# Fitting an antibody to a HEAT repeat protein

Let's begin with the surface our antibody covers, a helical patch on a HEAT repeat domain-containing protein from a Gemmatimonadota bacterium. One stretch mixes small side chains with leucines, a lysine and a glutamate, while the other is rich in positive charge.

Here is the target: MSRAFIKEDHDEPTPKYQLPDPESSYYKEAAAWALIQGADQGDSRSAELATSYRWGDPTLASCVLSILKEAETSGEDRVAQLARRFLKATRQSESP

And here is the starting antibody Fv: VH: QVQLQQSRAELARPGASVKMSCKASGYPLPDYYMQWVKQRPGQALEWIGYIDMDDLEIKNNQKFKDKATLTADKSSSTAYMQLSSLTSDDSAVYYCARENFIYEYWGQGTTLTVSS VL: DIVLTQSPAILSVTPGDSVSLSCRASQSVLKFLHWYQQRSHESPRLLITYAPHLMSGIPSRFSGNGSGTDFTLNINSVETEDFGMYFCQQTLSLPWTFGGGTKLEIK

The predicted pose of the binder on its target:
Amino acid sequence: MSRAFIKEDHDEPTPKYQLPDPESSYYKEAAAWALIQGADQGDSRSAELATSYRWGDPTLASCVLSILKEAETSGEDRVAQLARRFLKATRQSESP
Amino acid sequence: QVQLQQSRAELARPGASVKMSCKASGYPLPDYYMQWVKQRPGQALEWIGYIDMDDLEIKNNQKFKDKATLTADKSSSTAYMQLSSLTSDDSAVYYCARENFIYEYWGQGTTLTVSS
Amino acid sequence: DIVLTQSPAILSVTPGDSVSLSCRASQSVLKFLHWYQQRSHESPRLLITYAPHLMSGIPSRFSGNGSGTDFTLNINSVETEDFGMYFCQQTLSLPWTFGGGTKLEIK
């Protein structure tokens, strides 16, 4: 138990992906935002591990499209760029 | 303002080849796919393929693999499609289209007529 | 190839009617289903992308729903400019494919 006496070492709210219960109807939306956040911070792997989704997972495409539309309207250029990269990755998985 | 301008209508003989162009203007970044679509009169749309305008990777419908060749020139923002070994079945309107996932733009179409 | 079957083939309505157009995929396309309108002698126009997402500049009387294999395009209170062909397209699996279309015509 490393810093168990303080408890904040392992419980610290750093790189928190605020994820609801995996069975929540909001989980996919929260996961999509976490993947964008992880990519923005240069740490996509932590978001993939936390969400159990991979970058470019096609089942998140609709959620990421909503993020893109919001980001375009609000002028969040970095979020919009990352959302487009995600969506492009959903379309590149086909062979023959 | 985004525009896709396609090349003029083509009249060709069987066995010939034609090369069509689709010039994009009004946006600076090549982070989209340029797709090509065939439509014969009164019929449904057929997907020919796309070219990724970022890395020029091509994905083809197998039906058109030996018929259509997709290329692009990033410096002029122009995509090309060459149709080879023409037959009357190639007579159609050919569209280019691009999207950035929340907007999609279509060219006006290029009509190809193949007749002897 | 994924086959998209649209029904009905022809839908005759009076302006002001509300209608639903069906597109069924031969296997799941998740939400990678898009709806196009094509008026006579015009290029196709994308209305709905990724199943429910309305494209910018498209009137709110158009809506889409569905996931997997069963998709619907809804037009609430059809206007005279809405008559024409409607196509669905899937973009999950190569080759990308279109449905055969539904003609919306004036009764």

Every structure and every change in binding we discuss is computed by a predictive model, not measured. HC and LC mark the antibody's heavy and light chains, residues without a prefix belong to the target, and numbering runs sequentially along each chain.

At the outset, HC D52 and HC D54 form salt bridges with K88, and HC E99 pairs with R91. HC F101 lies against R84, L87, K88 and R91, and HC I102 against L68, K69 and E72. The light chain covers P58, A61, S62 and L65. We compare each design with the best so far, which we call the reference, beginning with this Fv.

## HC N100L + HC I102F

Next to the reference, the HC N100L + HC I102F design is predicted to bind about equally well. In CDR-H3, the asparagine only grazes L68 and R84, whereas leucine settles against R84, L87 and K88. The phenylalanine reaches L65 but gives up the isoleucine's hold on L68, K69 and E72. The pose shifts, gains and losses seem to cancel, and we keep neither mutation.

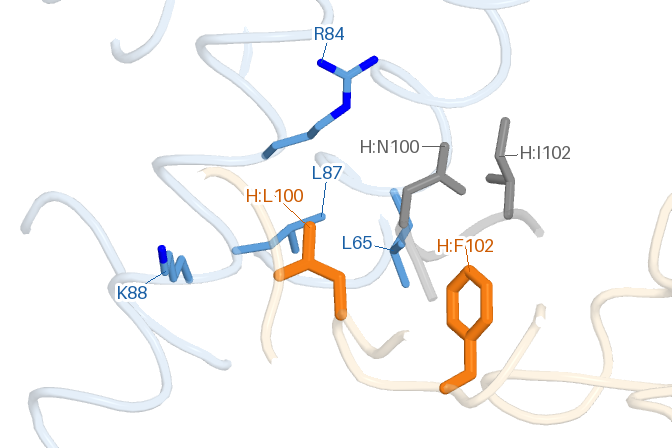
HC N100L + HC I102F near L65, R84, L87 and K88, with the old binder laid onto the new pose, old side chains gray, new ones orange and target residues blue. In every panel, a dashed line is a polar contact in that particular model; the text counts only contacts that most of the models share.

## HC F101Y + LC L94K

In silico, HC F101Y + LC L94K should leave affinity about where it is. The pose moves, and the ring, now bearing a hydroxyl, keeps L87 but trades its basic neighbours for A61 and L65. HC I102 loses its patch, and the CDR-L3 lysine only brushes E94, where leucine rests. New CDR-H1 contacts with R84 may compensate. The reference stands.

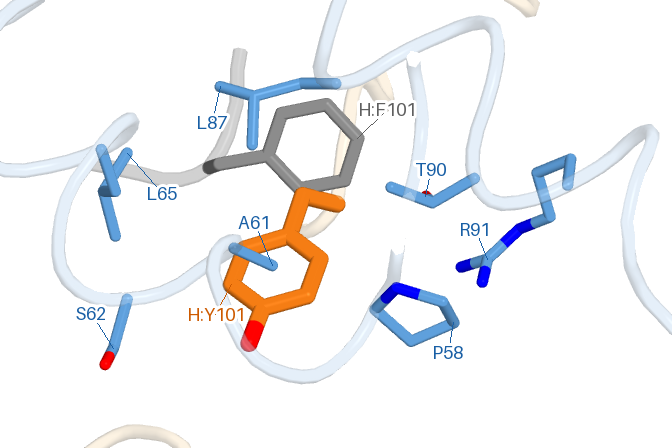
HC F101Y among P58, A61, S62, L65, L87, T90 and R91, with the old binder laid onto the new pose.

## LC P52H + LC W96F

Following LC P52H + LC W96F, predicted binding is enhanced. In CDR-L2, histidine just reaches S62, where proline has no lasting contact. In CDR-L3, phenylalanine lies against R91 as the larger tryptophan does. The pose shifts, bringing HC P28 and HC Y32 onto R84 and HC Y50 onto R91, while CDR-H3 sheds some contacts. This reseating may explain the gain, though we cannot credit either mutation alone. Both enter the reference.

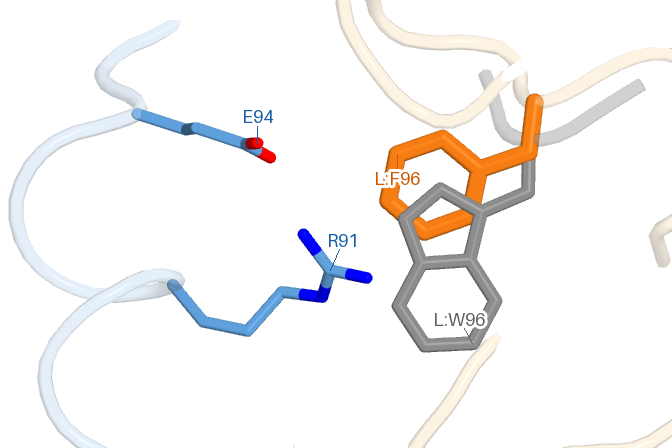
LC W96F beside R91 and E94.

## HC D31N + LC K31E

Compared with that new reference, HC D31N + LC K31E is predicted to bind far better. Notice that CDR-H1 gives up salt bridges to R84 and R85, leaving an asparagine that merely skims R84. In CDR-L1, however, an unengaged lysine becomes a glutamate that hydrogen-bonds to S62.

The pose shifts again: HC D55 pairs with K88, HC F101 meets R91 and HC I102 regains L68. A carboxylate is a good acceptor for a serine hydroxyl and may help settle this arrangement, but the mutations arrive together. We carry both forward.

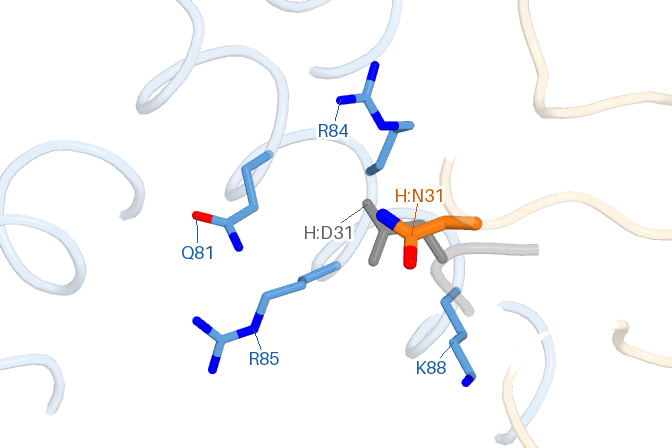
HC D31N with Q81, R84, R85 and K88.

## HC N31S + HC Y103F

By computation, HC N31S + HC Y103F should lower affinity sharply. Serine skims R84 much as asparagine does, while removing the tyrosine hydroxyl in CDR-H3 ends a faint contact with E72. The cost may lie elsewhere: despite some new contacts, HC I102 leaves L68 and E72, and LC F32 leaves T90. We keep the reference.

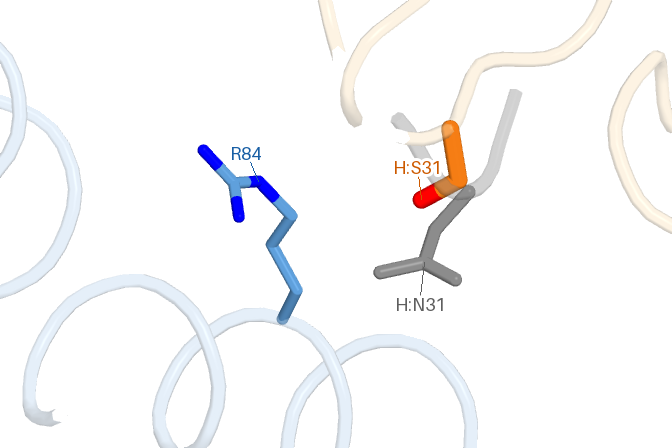
HC N31S next to R84.

## HC D55T + HC Y103W

With HC D55T + HC Y103W, modelled binding is greatly reduced. Neutral threonine cannot maintain the CDR-H2 salt bridge to K88, and tryptophan loses the tyrosine's light touch on E72. Once more, HC I102 comes away from L68 and E72, and LC F32 from T90. Lost charge pairing and looser packing could both contribute, and neither mutation stays.

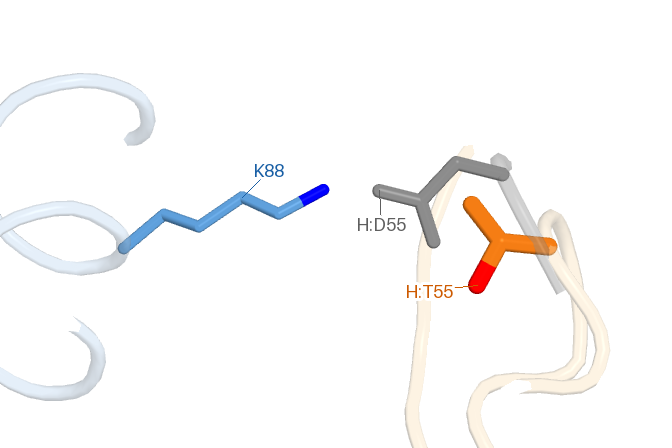
HC D55T near K88.

## HC E57D + HC Y103E

Set beside the reference, HC E57D + HC Y103E is expected to bind about as well. The shorter aspartate drops a marginal contact with Q92, and glutamate drops the tyrosine's with E72. LC H52 also loses its hydrogen bond to S62. This time HC I102 keeps its contacts, which suggests that they matter more than the tyrosine itself. The reference is unchanged.

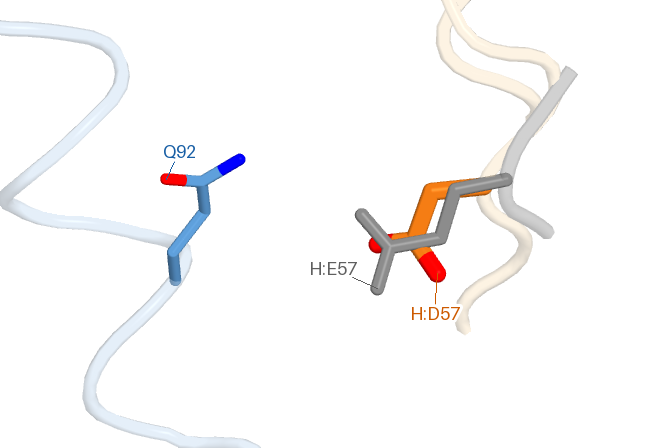
HC E57D near Q92.

## HC Y50W + LC S93L

In the model, HC Y50W + LC S93L should weaken affinity considerably. Tryptophan leans on R91, which tyrosine hardly reaches, and leucine finds the target's P96, where serine has no partner. Meanwhile, HC I102 loses L65. Perhaps the extra bulk disturbs the fit of CDR-H3, and the added contacts do not repay it. We leave both behind.

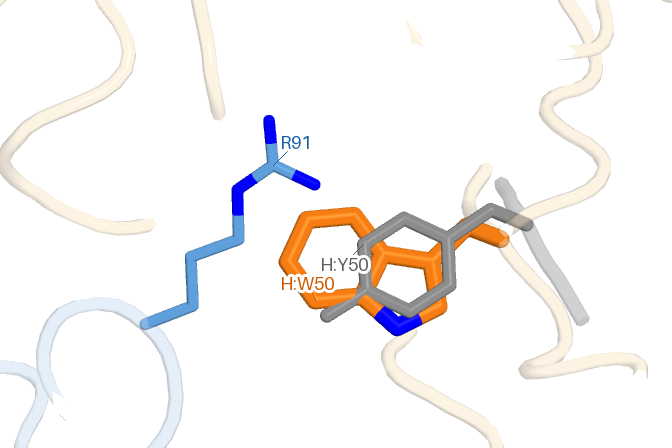
HC Y50W beside R91.

## HC Q35Y + LC L92I

After HC Q35Y + LC L92I, predicted binding falls steeply. Before and after, the heavy-chain side chain only grazes R91 and the light-chain one only grazes P58. HC D54 even gains a salt bridge to K88. The contacts do not explain this result, and the pair is dropped.

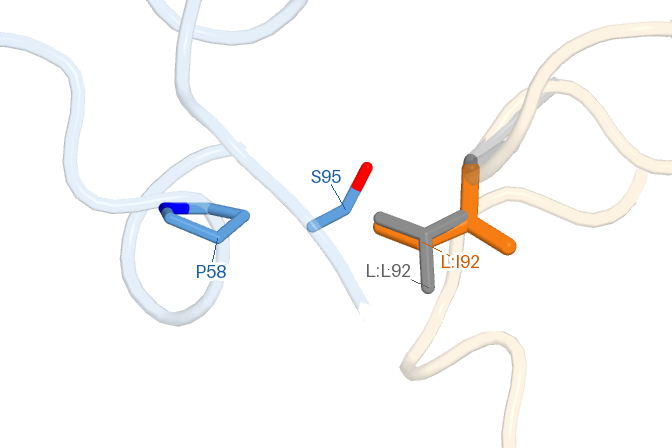
LC L92I with P58 and S95.

## HC N100W + LC E31Q

Against the reference, HC N100W + LC E31Q is predicted to bind far worse. Tryptophan makes fuller contact with R84 than asparagine does. Glutamine stays against S62 but lacks the glutamate's charge and loses its hydrogen bond. That fits a useful role for the carboxylate, although the bulky tryptophan could also be responsible. Neither is kept.

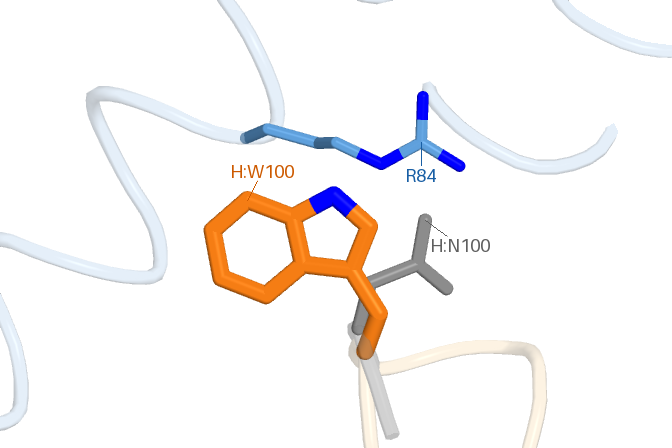
HC N100W beside R84.

## LC E31K + LC H52P

In silico, LC E31K + LC H52P should cut affinity substantially. Both positions return to their starting residues, both lose their hydrogen bonds to S62, and LC F32 slips off T90. Neither a lysine nor a proline side chain can accept a hydrogen bond from serine, so we can infer that polar partners for S62 are valuable. The reference holds.

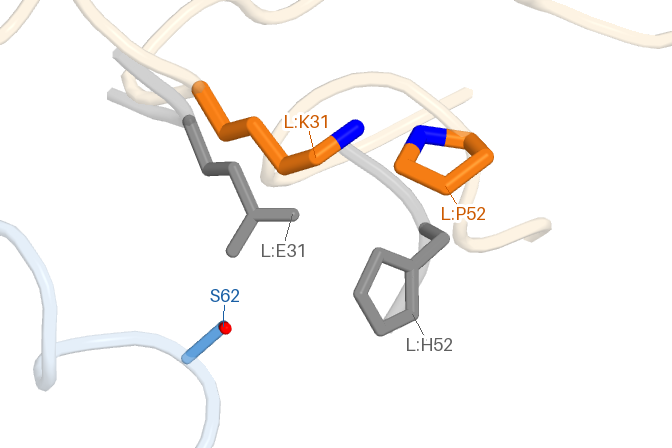
LC E31K + LC H52P around S62.

## HC N31K + LC L54M

Following HC N31K + LC L54M, computed binding is essentially unaltered. Lysine gives up only a glancing contact with R84. Methionine preserves the leucine's hydrogen bond to K69, which runs through the antibody's backbone and so plausibly tolerates another side chain. HC E57 adds a hydrogen bond to Q92, but we stay with the reference.

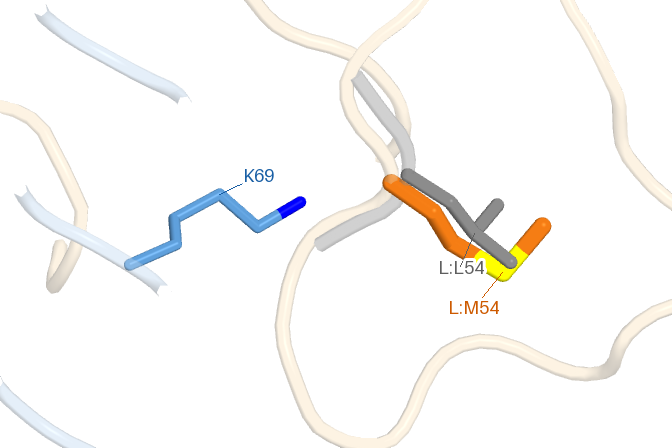
LC L54M beside K69.

## HC Y50R + LC L30G

Relative to the reference, HC Y50R + LC L30G is expected to bind far more weakly. The model cannot place this antibody reliably, so we have only the old contacts to reason from. Arginine would put positive charge near R91, and glycine would remove the leucine side chain covering P58 and T59. Either might hurt, and we take neither.

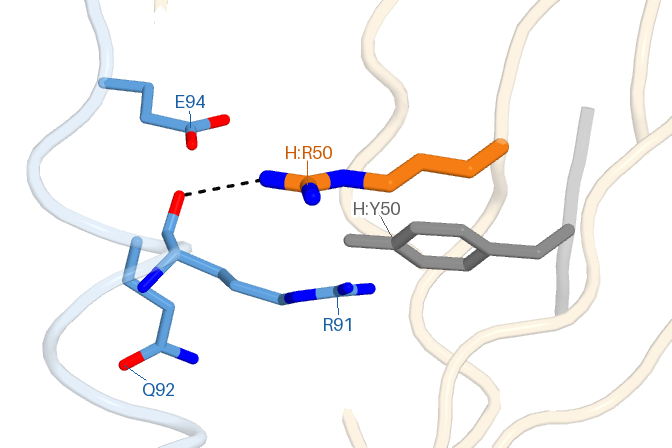
HC Y50R with R91, Q92 and E94.

## HC Y103L + LC H52P

By prediction, HC Y103L + LC H52P should lower affinity a great deal. Leucine loses the slight contact with E72, and proline removes the histidine's bond to S62. Similar losses are tolerated with HC E57D + HC Y103E, so the wider movement may matter more: the pose shifts, HC Y33 leaves R91, and HC I102 leaves L68 and E72. We set this design aside.

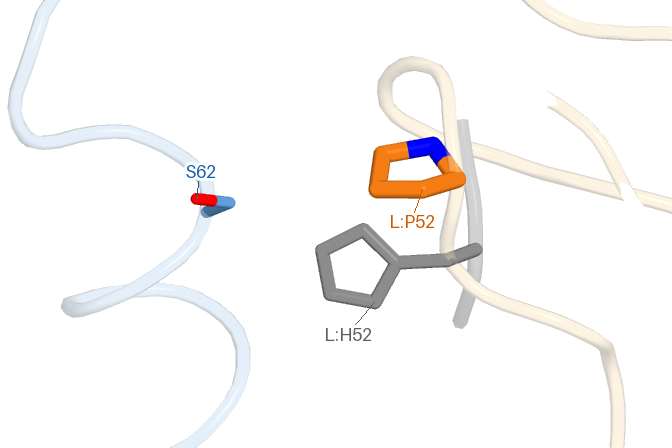
LC H52P near S62.

## HC Y33A + HC D55E

With HC Y33A + HC D55E, modelled binding is reduced. The longer glutamate still pairs with K88, but alanine cannot replace the CDR-H1 ring lying against R91. Aromatic faces suit arginine, which makes the missing ring the likelier cause, though it is not tested alone. The reference remains.

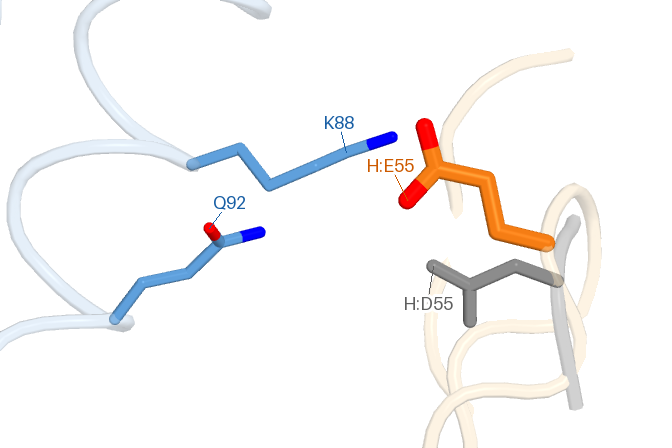
HC D55E with K88 and Q92.

## HC D52Q + LC L92F

Next to the reference, HC D52Q + LC L92F is predicted to bind about equally well. Glutamine still rests against K88, though without the aspartate's salt bridge. Phenylalanine covers P58 more fully than leucine, and HC E57 gains a hydrogen bond to Q92. Those gains may offset the loss, or HC D55 may be partner enough for K88. Neither mutation is adopted.

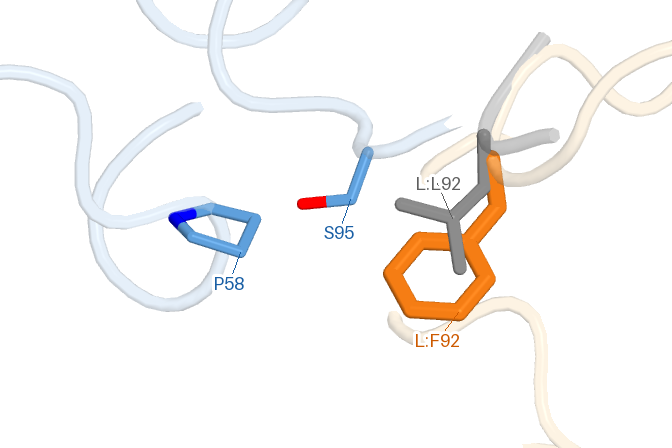
LC L92F with P58 and S95.

## HC F101I + LC Y50F

In silico, HC F101I + LC Y50F should reduce affinity severely. Isoleucine keeps L87 but loses the ring's contact with R91, and neighbouring HC I102 loses E72. In CDR-L2, phenylalanine covers A61 and L65 just as tyrosine does. That points toward the heavy-chain ring, without excluding a role for the light-chain hydroxyl. We keep the reference.

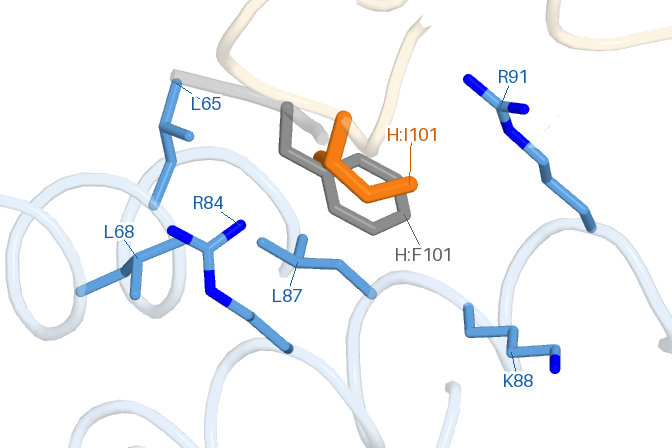
HC F101I among L65, L68, R84, L87, K88 and R91.

## HC D31N + LC K31E + LC P52H + LC W96F

The best design overall carries these four mutations. It is predicted to bind far better than the starting antibody, and its interface is modelled with confidence.

Here is its sequence: VH: QVQLQQSRAELARPGASVKMSCKASGYPLPNYYMQWVKQRPGQALEWIGYIDMDDLEIKNNQKFKDKATLTADKSSSTAYMQLSSLTSDDSAVYYCARENFIYEYWGQGTTLTVSS VL: DIVLTQSPAILSVTPGDSVSLSCRASQSVLEFLHWYQQRSHESPRLLITYAHHLMSGIPSRFSGNGSGTDFTLNINSVETEDFGMYFCQQTLSLPFTFGGGTKLEIK

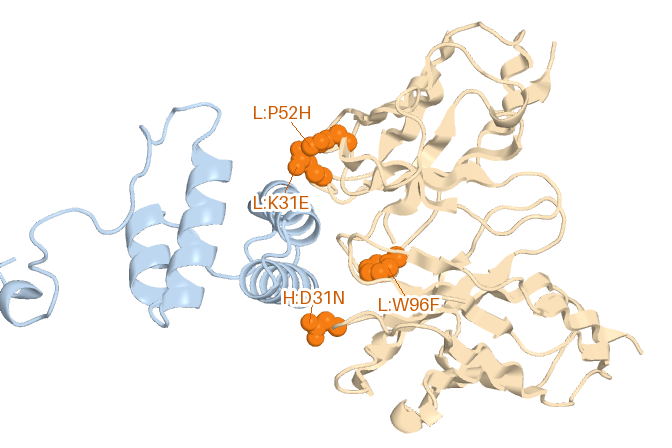
The whole final complex, with the target pale blue, the antibody pale orange and the side chains that differ from the start as orange spheres.

## What this target wants

So what do the predictions favor? Along the basic stretch, they favor acids and aromatic rings. HC D52 and HC D55 pair with K88, although the former can give way to glutamine in one design. HC E99 pairs with R91, while HC Y33 and HC F101 lie against it.

Along the other stretch, they favor polar partners for S62, supplied by LC E31, LC H52 and LC H53, surrounded by close nonpolar packing. LC L30 and LC F32 cover P58, LC Y50 covers A61 and L65, and aliphatic HC I102 spans L65, L68, K69 and E72.

Because the mutations come in pairs, advice on any single position is an inference. Still, the predictions argue against stripping the rings from R91, withdrawing the glutamate from S62, or loosening HC I102 in this pose. Designs with larger residues at HC Q35 or HC Y50 also fare poorly, even when they add contacts. Above all, the predictions favor an antibody that engages S62, the leucine patch and the basic residues together.